# Antibody variants against monomethylamine corrinoid protein 1

The target was the B12-binding N-terminal domain of monomethylamine corrinoid protein 1 from Methanosarcina mazei.

Target sequence: MANQEIFDKLTNAIVTQDIAGCAKLTQEALDAGISPLDIITKGLSPGMKIIGDKFEAAEIFLPQIMMSGKAMSSAMEILTPELEKTKVEGE

Starting antibody Fv, numbered sequentially along each chain: VH: QVQLVQSGAEVKKPGASVKVSCKAFGYIFEFFFMHWVRQAPGQGLEWVGWIYPYFGVTNYAQKFQGRVTMTRDTSISTAYMELSRLRSDDTAVYYCARLPQPGQKNDIWGQGTMVTVSS VL: DIQMTQSPSSVSASVGDRVTIACRASESVSNELNWYQQRPGKAPQLLIYAGSTLQSGVPSRFSGSGSGTDFTLTINSLQPEDFATYYCQQSYNLPITFGGGTKLEIK

All structures and all differences in binding came from computation, and none was measured.

## The heavy-chain loops and the target helices

The first candidate, heavy F32I, was computed to bind more weakly than the starting design. In CDR-H1, Phe32 had rested against target Ser73 and Met76, whereas isoleucine reached only Ser73. Nearby, heavy Phe33 gained contact with target Gly69, but heavy Tyr52 lost its hydrogen bond to that residue's backbone. The ring at position 32 probably supplied reach that the shorter, branched side chain lacked.

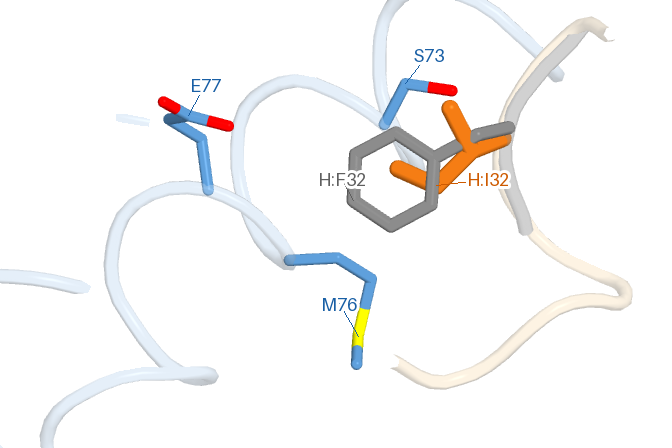
Heavy F32I, with the old side chain in gray, the new one in orange, and target Ser73, Met76 and Glu77 in blue. Throughout, dashed lines are the polar contacts of just the one model drawn; the text follows the consensus of the predictions, so the two can differ.

What heavy K105G did, in the prediction, was reduce binding sharply. Lys105 in CDR-H3 had made no stable target contact, and the variant could not be placed reliably on the target, so contacts did not explain the loss. Glycine may have made the loop too flexible.

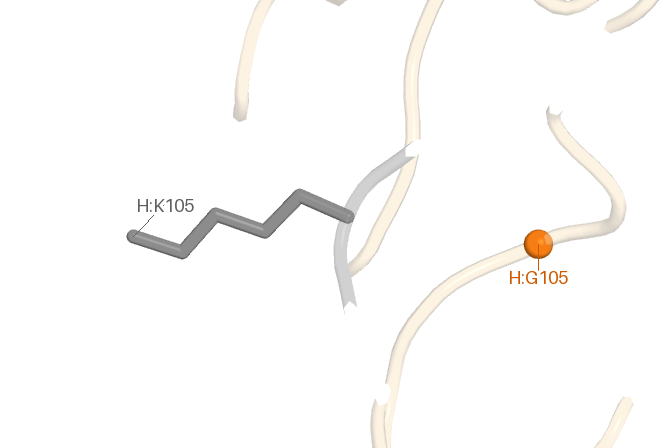
Heavy K105G laid onto the earlier pose, with no target residue close enough to draw.

For heavy Y54F, modelled binding was weaker than that of the best design so far, still the starting sequence. Either ring at this CDR-H2 position lay against target Met48. Elsewhere, heavy Ile28 picked up target Leu83, heavy Phe33 picked up target Gly69, and heavy Asn59 lost target Leu62. The hydroxyl seemed useful, although it had no evident hydrogen-bonding partner on the target.

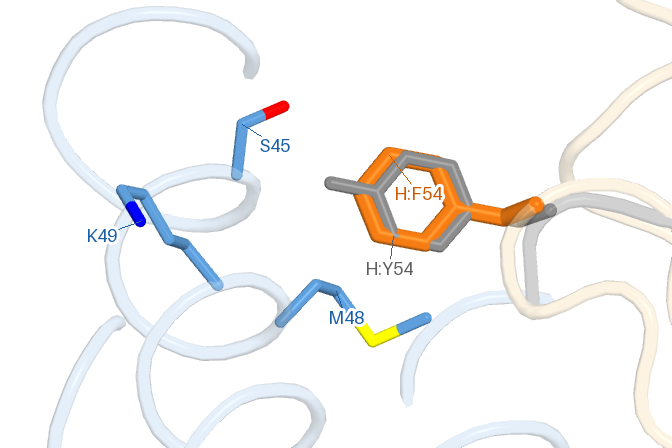
Heavy Y54F beside target Ser45, Met48 and Lys49.

The predicted affinity of heavy Y52G sank far below that of the start. Tyr52 in CDR-H2 had pressed against target Met48 and Gly69 and hydrogen-bonded to the Gly69 backbone. Glycine kept none of these contacts, and the antibody adopted a different pose. Since target Gly69 had no side chain, it probably left room for a large ring to anchor against the helix.

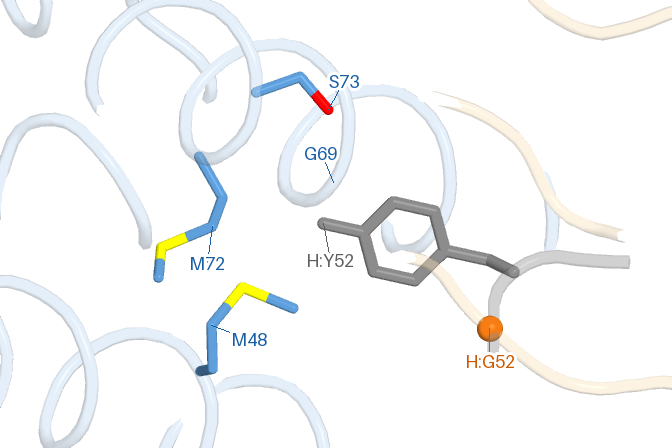
Heavy Y52G with target Met48, Gly69, Met72 and Ser73.

Calculations indicated that heavy F32D, Q101S and G103P together strongly disfavored complex formation. Heavy Phe32 had covered target Ser73 and Met76. In CDR-H3, Gln101 had lain along target Lys70 and hydrogen-bonded to its backbone, while Gly103 had grazed target Ser74 and Glu77. No dependable pose emerged. A charge beside methionine, a shortened side chain or a stiffened loop could each have contributed.

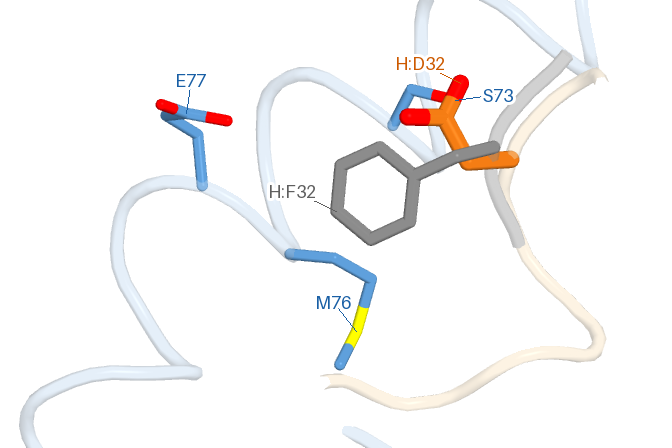
Heavy F32D near target Ser73, Met76 and Glu77.

Much weaker binding was computed for heavy F55R. This CDR-H2 phenylalanine had nestled among target Met48, Ile51, Gly52 and Ile65, and the variant's position was uncertain. Such a nonpolar patch would probably offer little compensation for stripping water from a charged arginine.

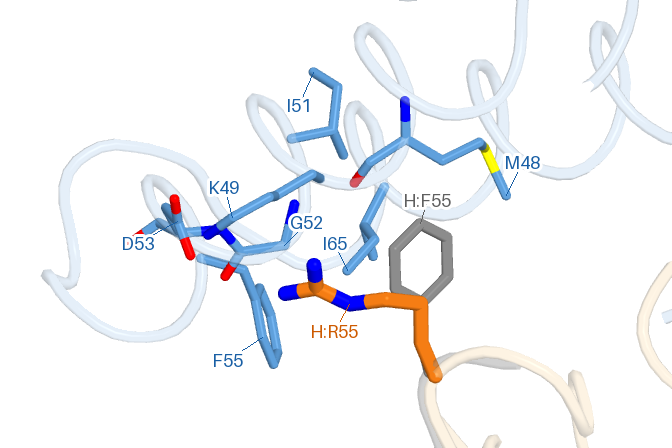
Heavy F55R laid onto the earlier pose, among target residues including Met48, Ile51, Gly52 and Ile65.

## CDR-H3 near target Glu77, and the surrounding loops

The predicted effect of heavy N106T was to boost binding, and this candidate became the best design so far. Asparagine and threonine both only brushed target Glu77, so the contacts gave no clear reason. Threonine may have better suited the local shape of CDR-H3.

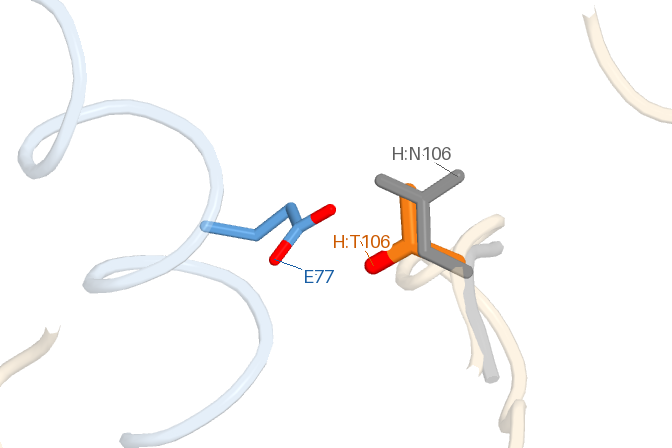
Heavy N106T beside target Glu77.

With heavy T106I, modelled binding was weaker than that of the threonine design. The marginal contact with target Glu77 persisted. Isoleucine shares threonine's branching but is larger and has no hydroxyl, which suggested that small size or polarity mattered near the acidic residue.

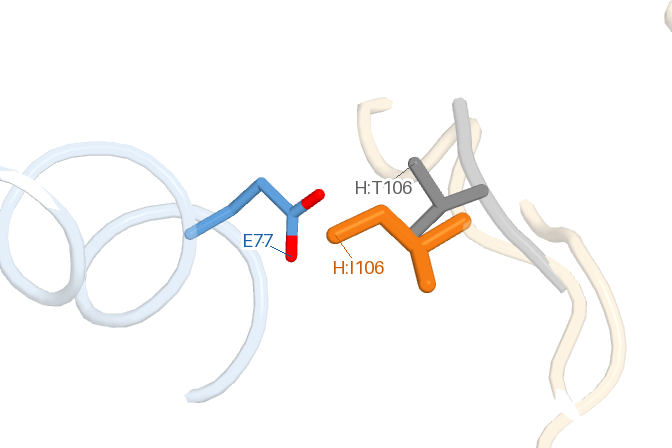
Heavy T106I beside target Glu77.

The expected affinity of a candidate combining heavy F31I, V57F and Q104Y fell far below that of the best design so far. Heavy Phe31 had contacted target Met48, Met72 and Met76, with its backbone hydrogen-bonded to target Ser73. Heavy Val57 had met target Phe55 and Ile65, and heavy Gln104 had leaned on target Glu77. The new complex could not be modelled with confidence. Lost packing at position 31 and crowding at the other two were plausible causes, but could not be separated.

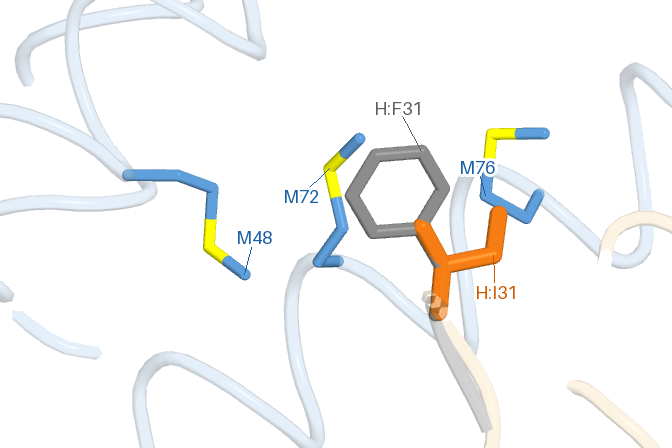
Heavy F31I laid onto the earlier pose, with target Met48, Met72 and Met76.

Calculations indicated that light N93E was roughly neutral toward complex formation, and it was not kept. Neither residue at this CDR-L3 position engaged the target steadily. A new contact between heavy Ile28 and target Glu91 brought no apparent benefit.

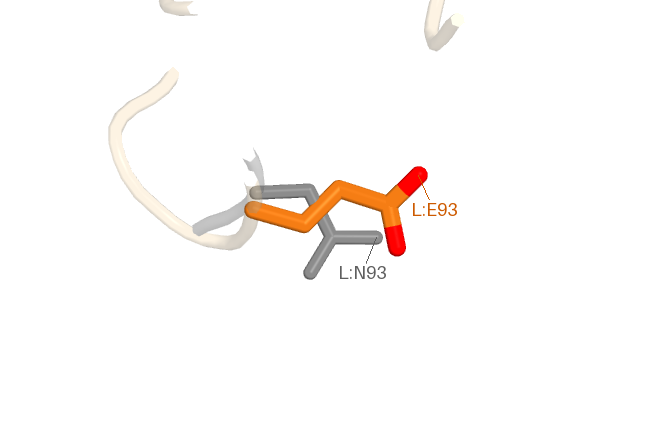
Light N93E, with no target residue near enough to show.

For heavy F31Y, F33M and Y54P together, computed binding was far weaker. Heavy Phe31 had touched target Met48, Met72 and Met76, heavy Phe33 had met target Met66 and Lys70, and heavy Tyr54 had also reached target Met48. With all three replaced, no trustworthy pose remained. Altered aromatic packing or distortion of CDR-H2 by proline might have been responsible, but no single change could be blamed.

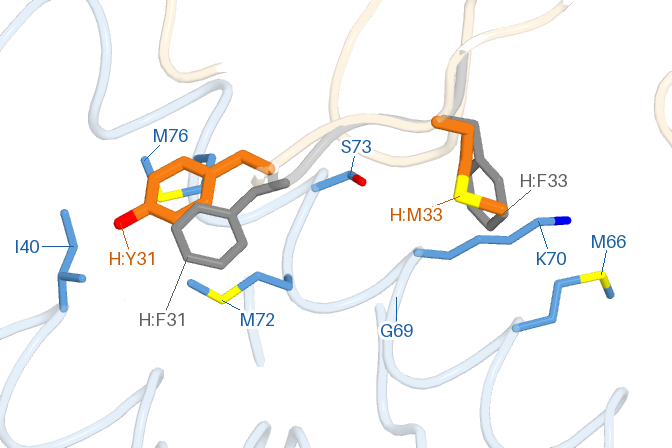
Heavy F31Y and F33M laid onto the earlier pose, near target residues including Met66, Lys70, Met72 and Met76.

Heavy T106S essentially left predicted binding as it was, so threonine stayed. Serine likewise only skimmed target Glu77. Taken together, the four residues compared at this position suggested a preference for a small side chain bearing a hydroxyl.

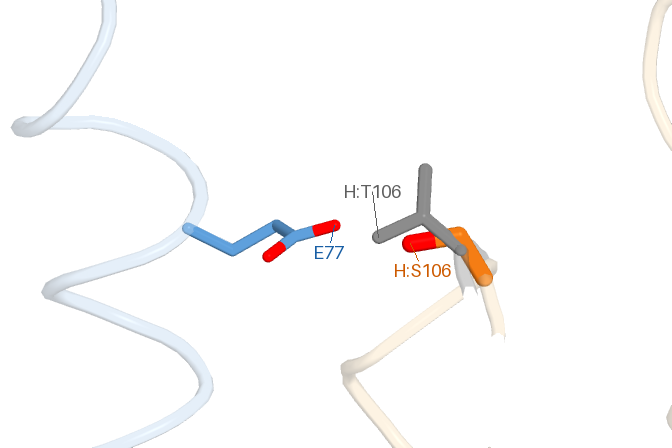
Heavy T106S beside target Glu77.

## CDR-H2 and CDR-L3 around target Met66

The heavy V57M candidate was modelled as binding less strongly than the best design so far. Valine had fitted against target Phe55 and Ile65. Methionine kept Ile65 but exchanged Phe55 for target Leu62 and Met66. A compact side chain probably suited this spot better than a long, flexible one, even one that reached other residues.

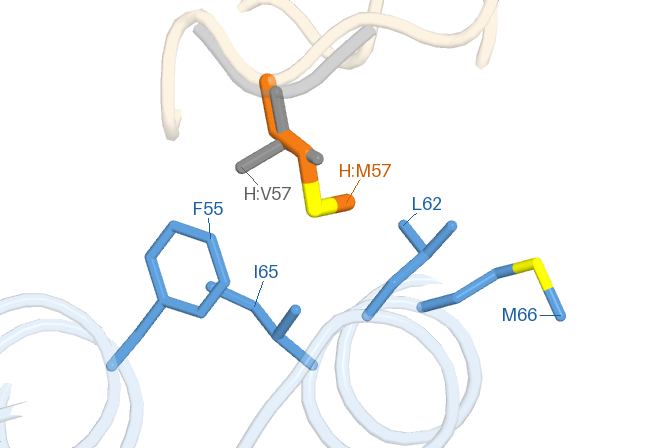
Heavy V57M with target Phe55, Leu62, Ile65 and Met66.

With heavy W50F, predicted affinity rose above that of the best design so far, and the change was carried forward alongside heavy Thr106. Tryptophan had spanned target Leu62 and Met66, while phenylalanine touched only Met66. Losing a contact did not explain the gain, though the smaller ring may have fitted more easily.

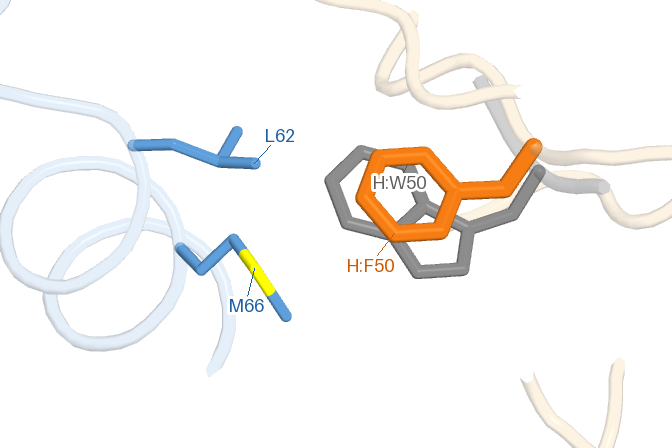
Heavy W50F with target Leu62 and Met66.

Light N93E, now made in the heavy Phe50 background, was again calculated to be about neutral and was set aside. The position still lacked a lasting target contact, consistent with its tolerance of a negative charge.

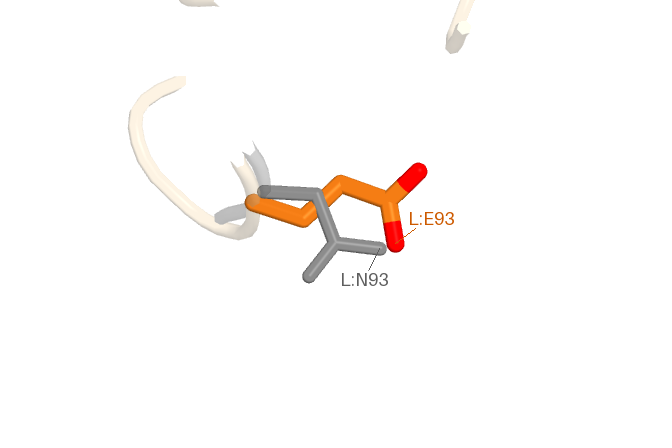
Light N93E in the heavy Phe50 background, with no target residue close enough to draw.

Weaker binding was computed for heavy F50L. Leucine still reached target Met66, but heavy Phe31 lost target Met48 while heavy Phe33 gained target Gly69. Aromatic rings often interact favorably with methionine sulfur, which may explain why an aliphatic replacement did less well.

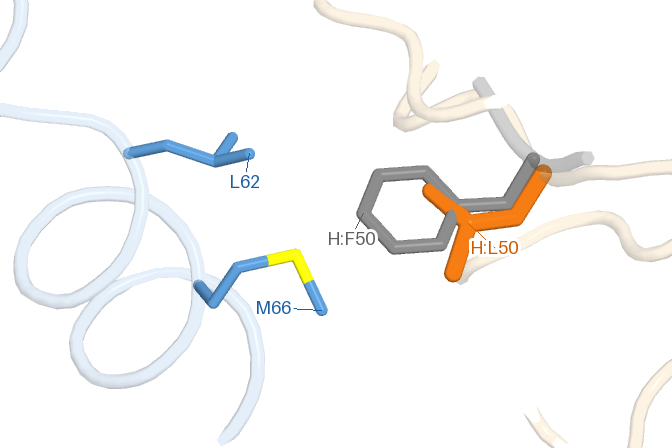
Heavy F50L with target Leu62 and Met66.

What heavy F50W, heavy D107S and light L94D did together was boost predicted binding, and all three were kept. The restored heavy Trp50 contacted target Leu62 as well as Met66. Light Leu94 had packed against that methionine, whereas aspartate scarcely reached it. Heavy position 107 made no steady target contact before or after, but neighboring Thr106 gained a hydrogen bond to target Glu77.

Removing heavy Asp107 may have eased repulsion near that glutamate or adjusted the loop. Tryptophan had earlier ranked below phenylalanine, so its return seemed an unlikely sole cause, but no change could be credited individually.

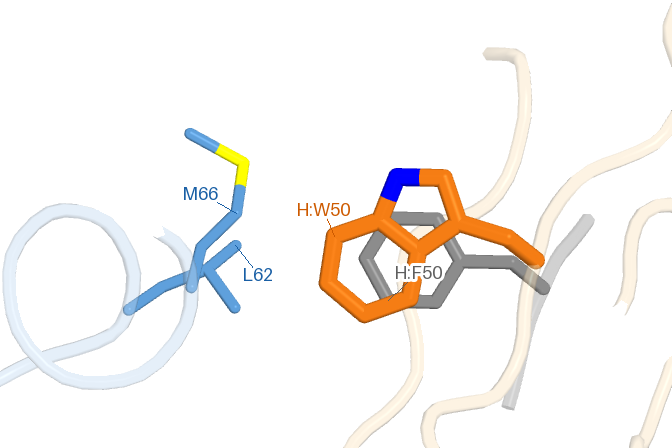
Heavy F50W with target Leu62 and Met66.

## The interface as a whole

This last candidate ranked highest in the series, with far better predicted binding than the start and a confidently modelled interface. Its net changes were heavy N106T, heavy D107S and light L94D.

Final design: VH: QVQLVQSGAEVKKPGASVKVSCKAFGYIFEFFFMHWVRQAPGQGLEWVGWIYPYFGVTNYAQKFQGRVTMTRDTSISTAYMELSRLRSDDTAVYYCARLPQPGQKTSIWGQGTMVTVSS VL: DIQMTQSPSSVSASVGDRVTIACRASESVSNELNWYQQRPGKAPQLLIYAGSTLQSGVPSRFSGSGSGTDFTLTINSLQPEDFATYYCQQSYNDPITFGGGTKLEIK

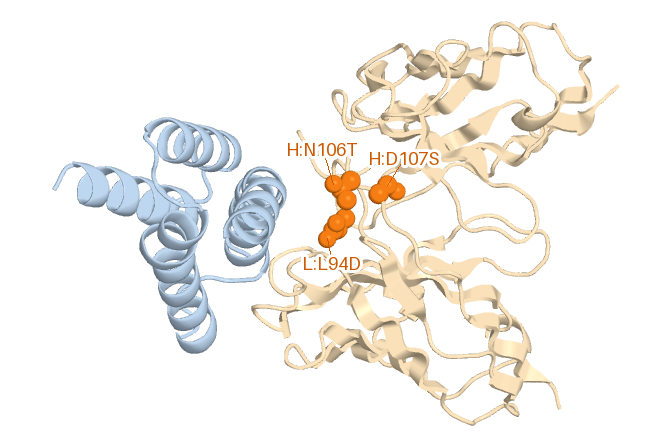
The final complex, with the target in pale blue, the antibody in pale orange, and side chains that differ from the start as orange spheres.

The predictions favored aromatic side chains over the target's methionine-rich helices. Heavy Phe31 and Phe32 covered the region around target Met76, and heavy Phe33 met target Met66 and Lys70. Heavy Tyr52, Tyr54 and Phe55 gathered around target Met48, with Tyr52 also hydrogen-bonding to the backbone of target Gly69. Compact valine was preferred to methionine at heavy position 57. Heavy position 50 suited a ring against target Met66: phenylalanine led in direct comparisons, although the final design carried tryptophan.

Around target Glu77, the favored design offered polar partners, including a salt bridge from heavy Arg98, contact from heavy Gln104 and a small hydroxyl-bearing residue at heavy position 106. Heavy Gln101 added a hydrogen bond to the backbone of target Lys70.

The predictions argued against replacing the contacting rings with aliphatic residues or glycine, putting a charge in the nonpolar patch under heavy Phe55, and placing a bulky hydrophobic residue at heavy position 106. They also disfavored glycine at heavy position 105, where a residue mattered despite having no steady contact with the target.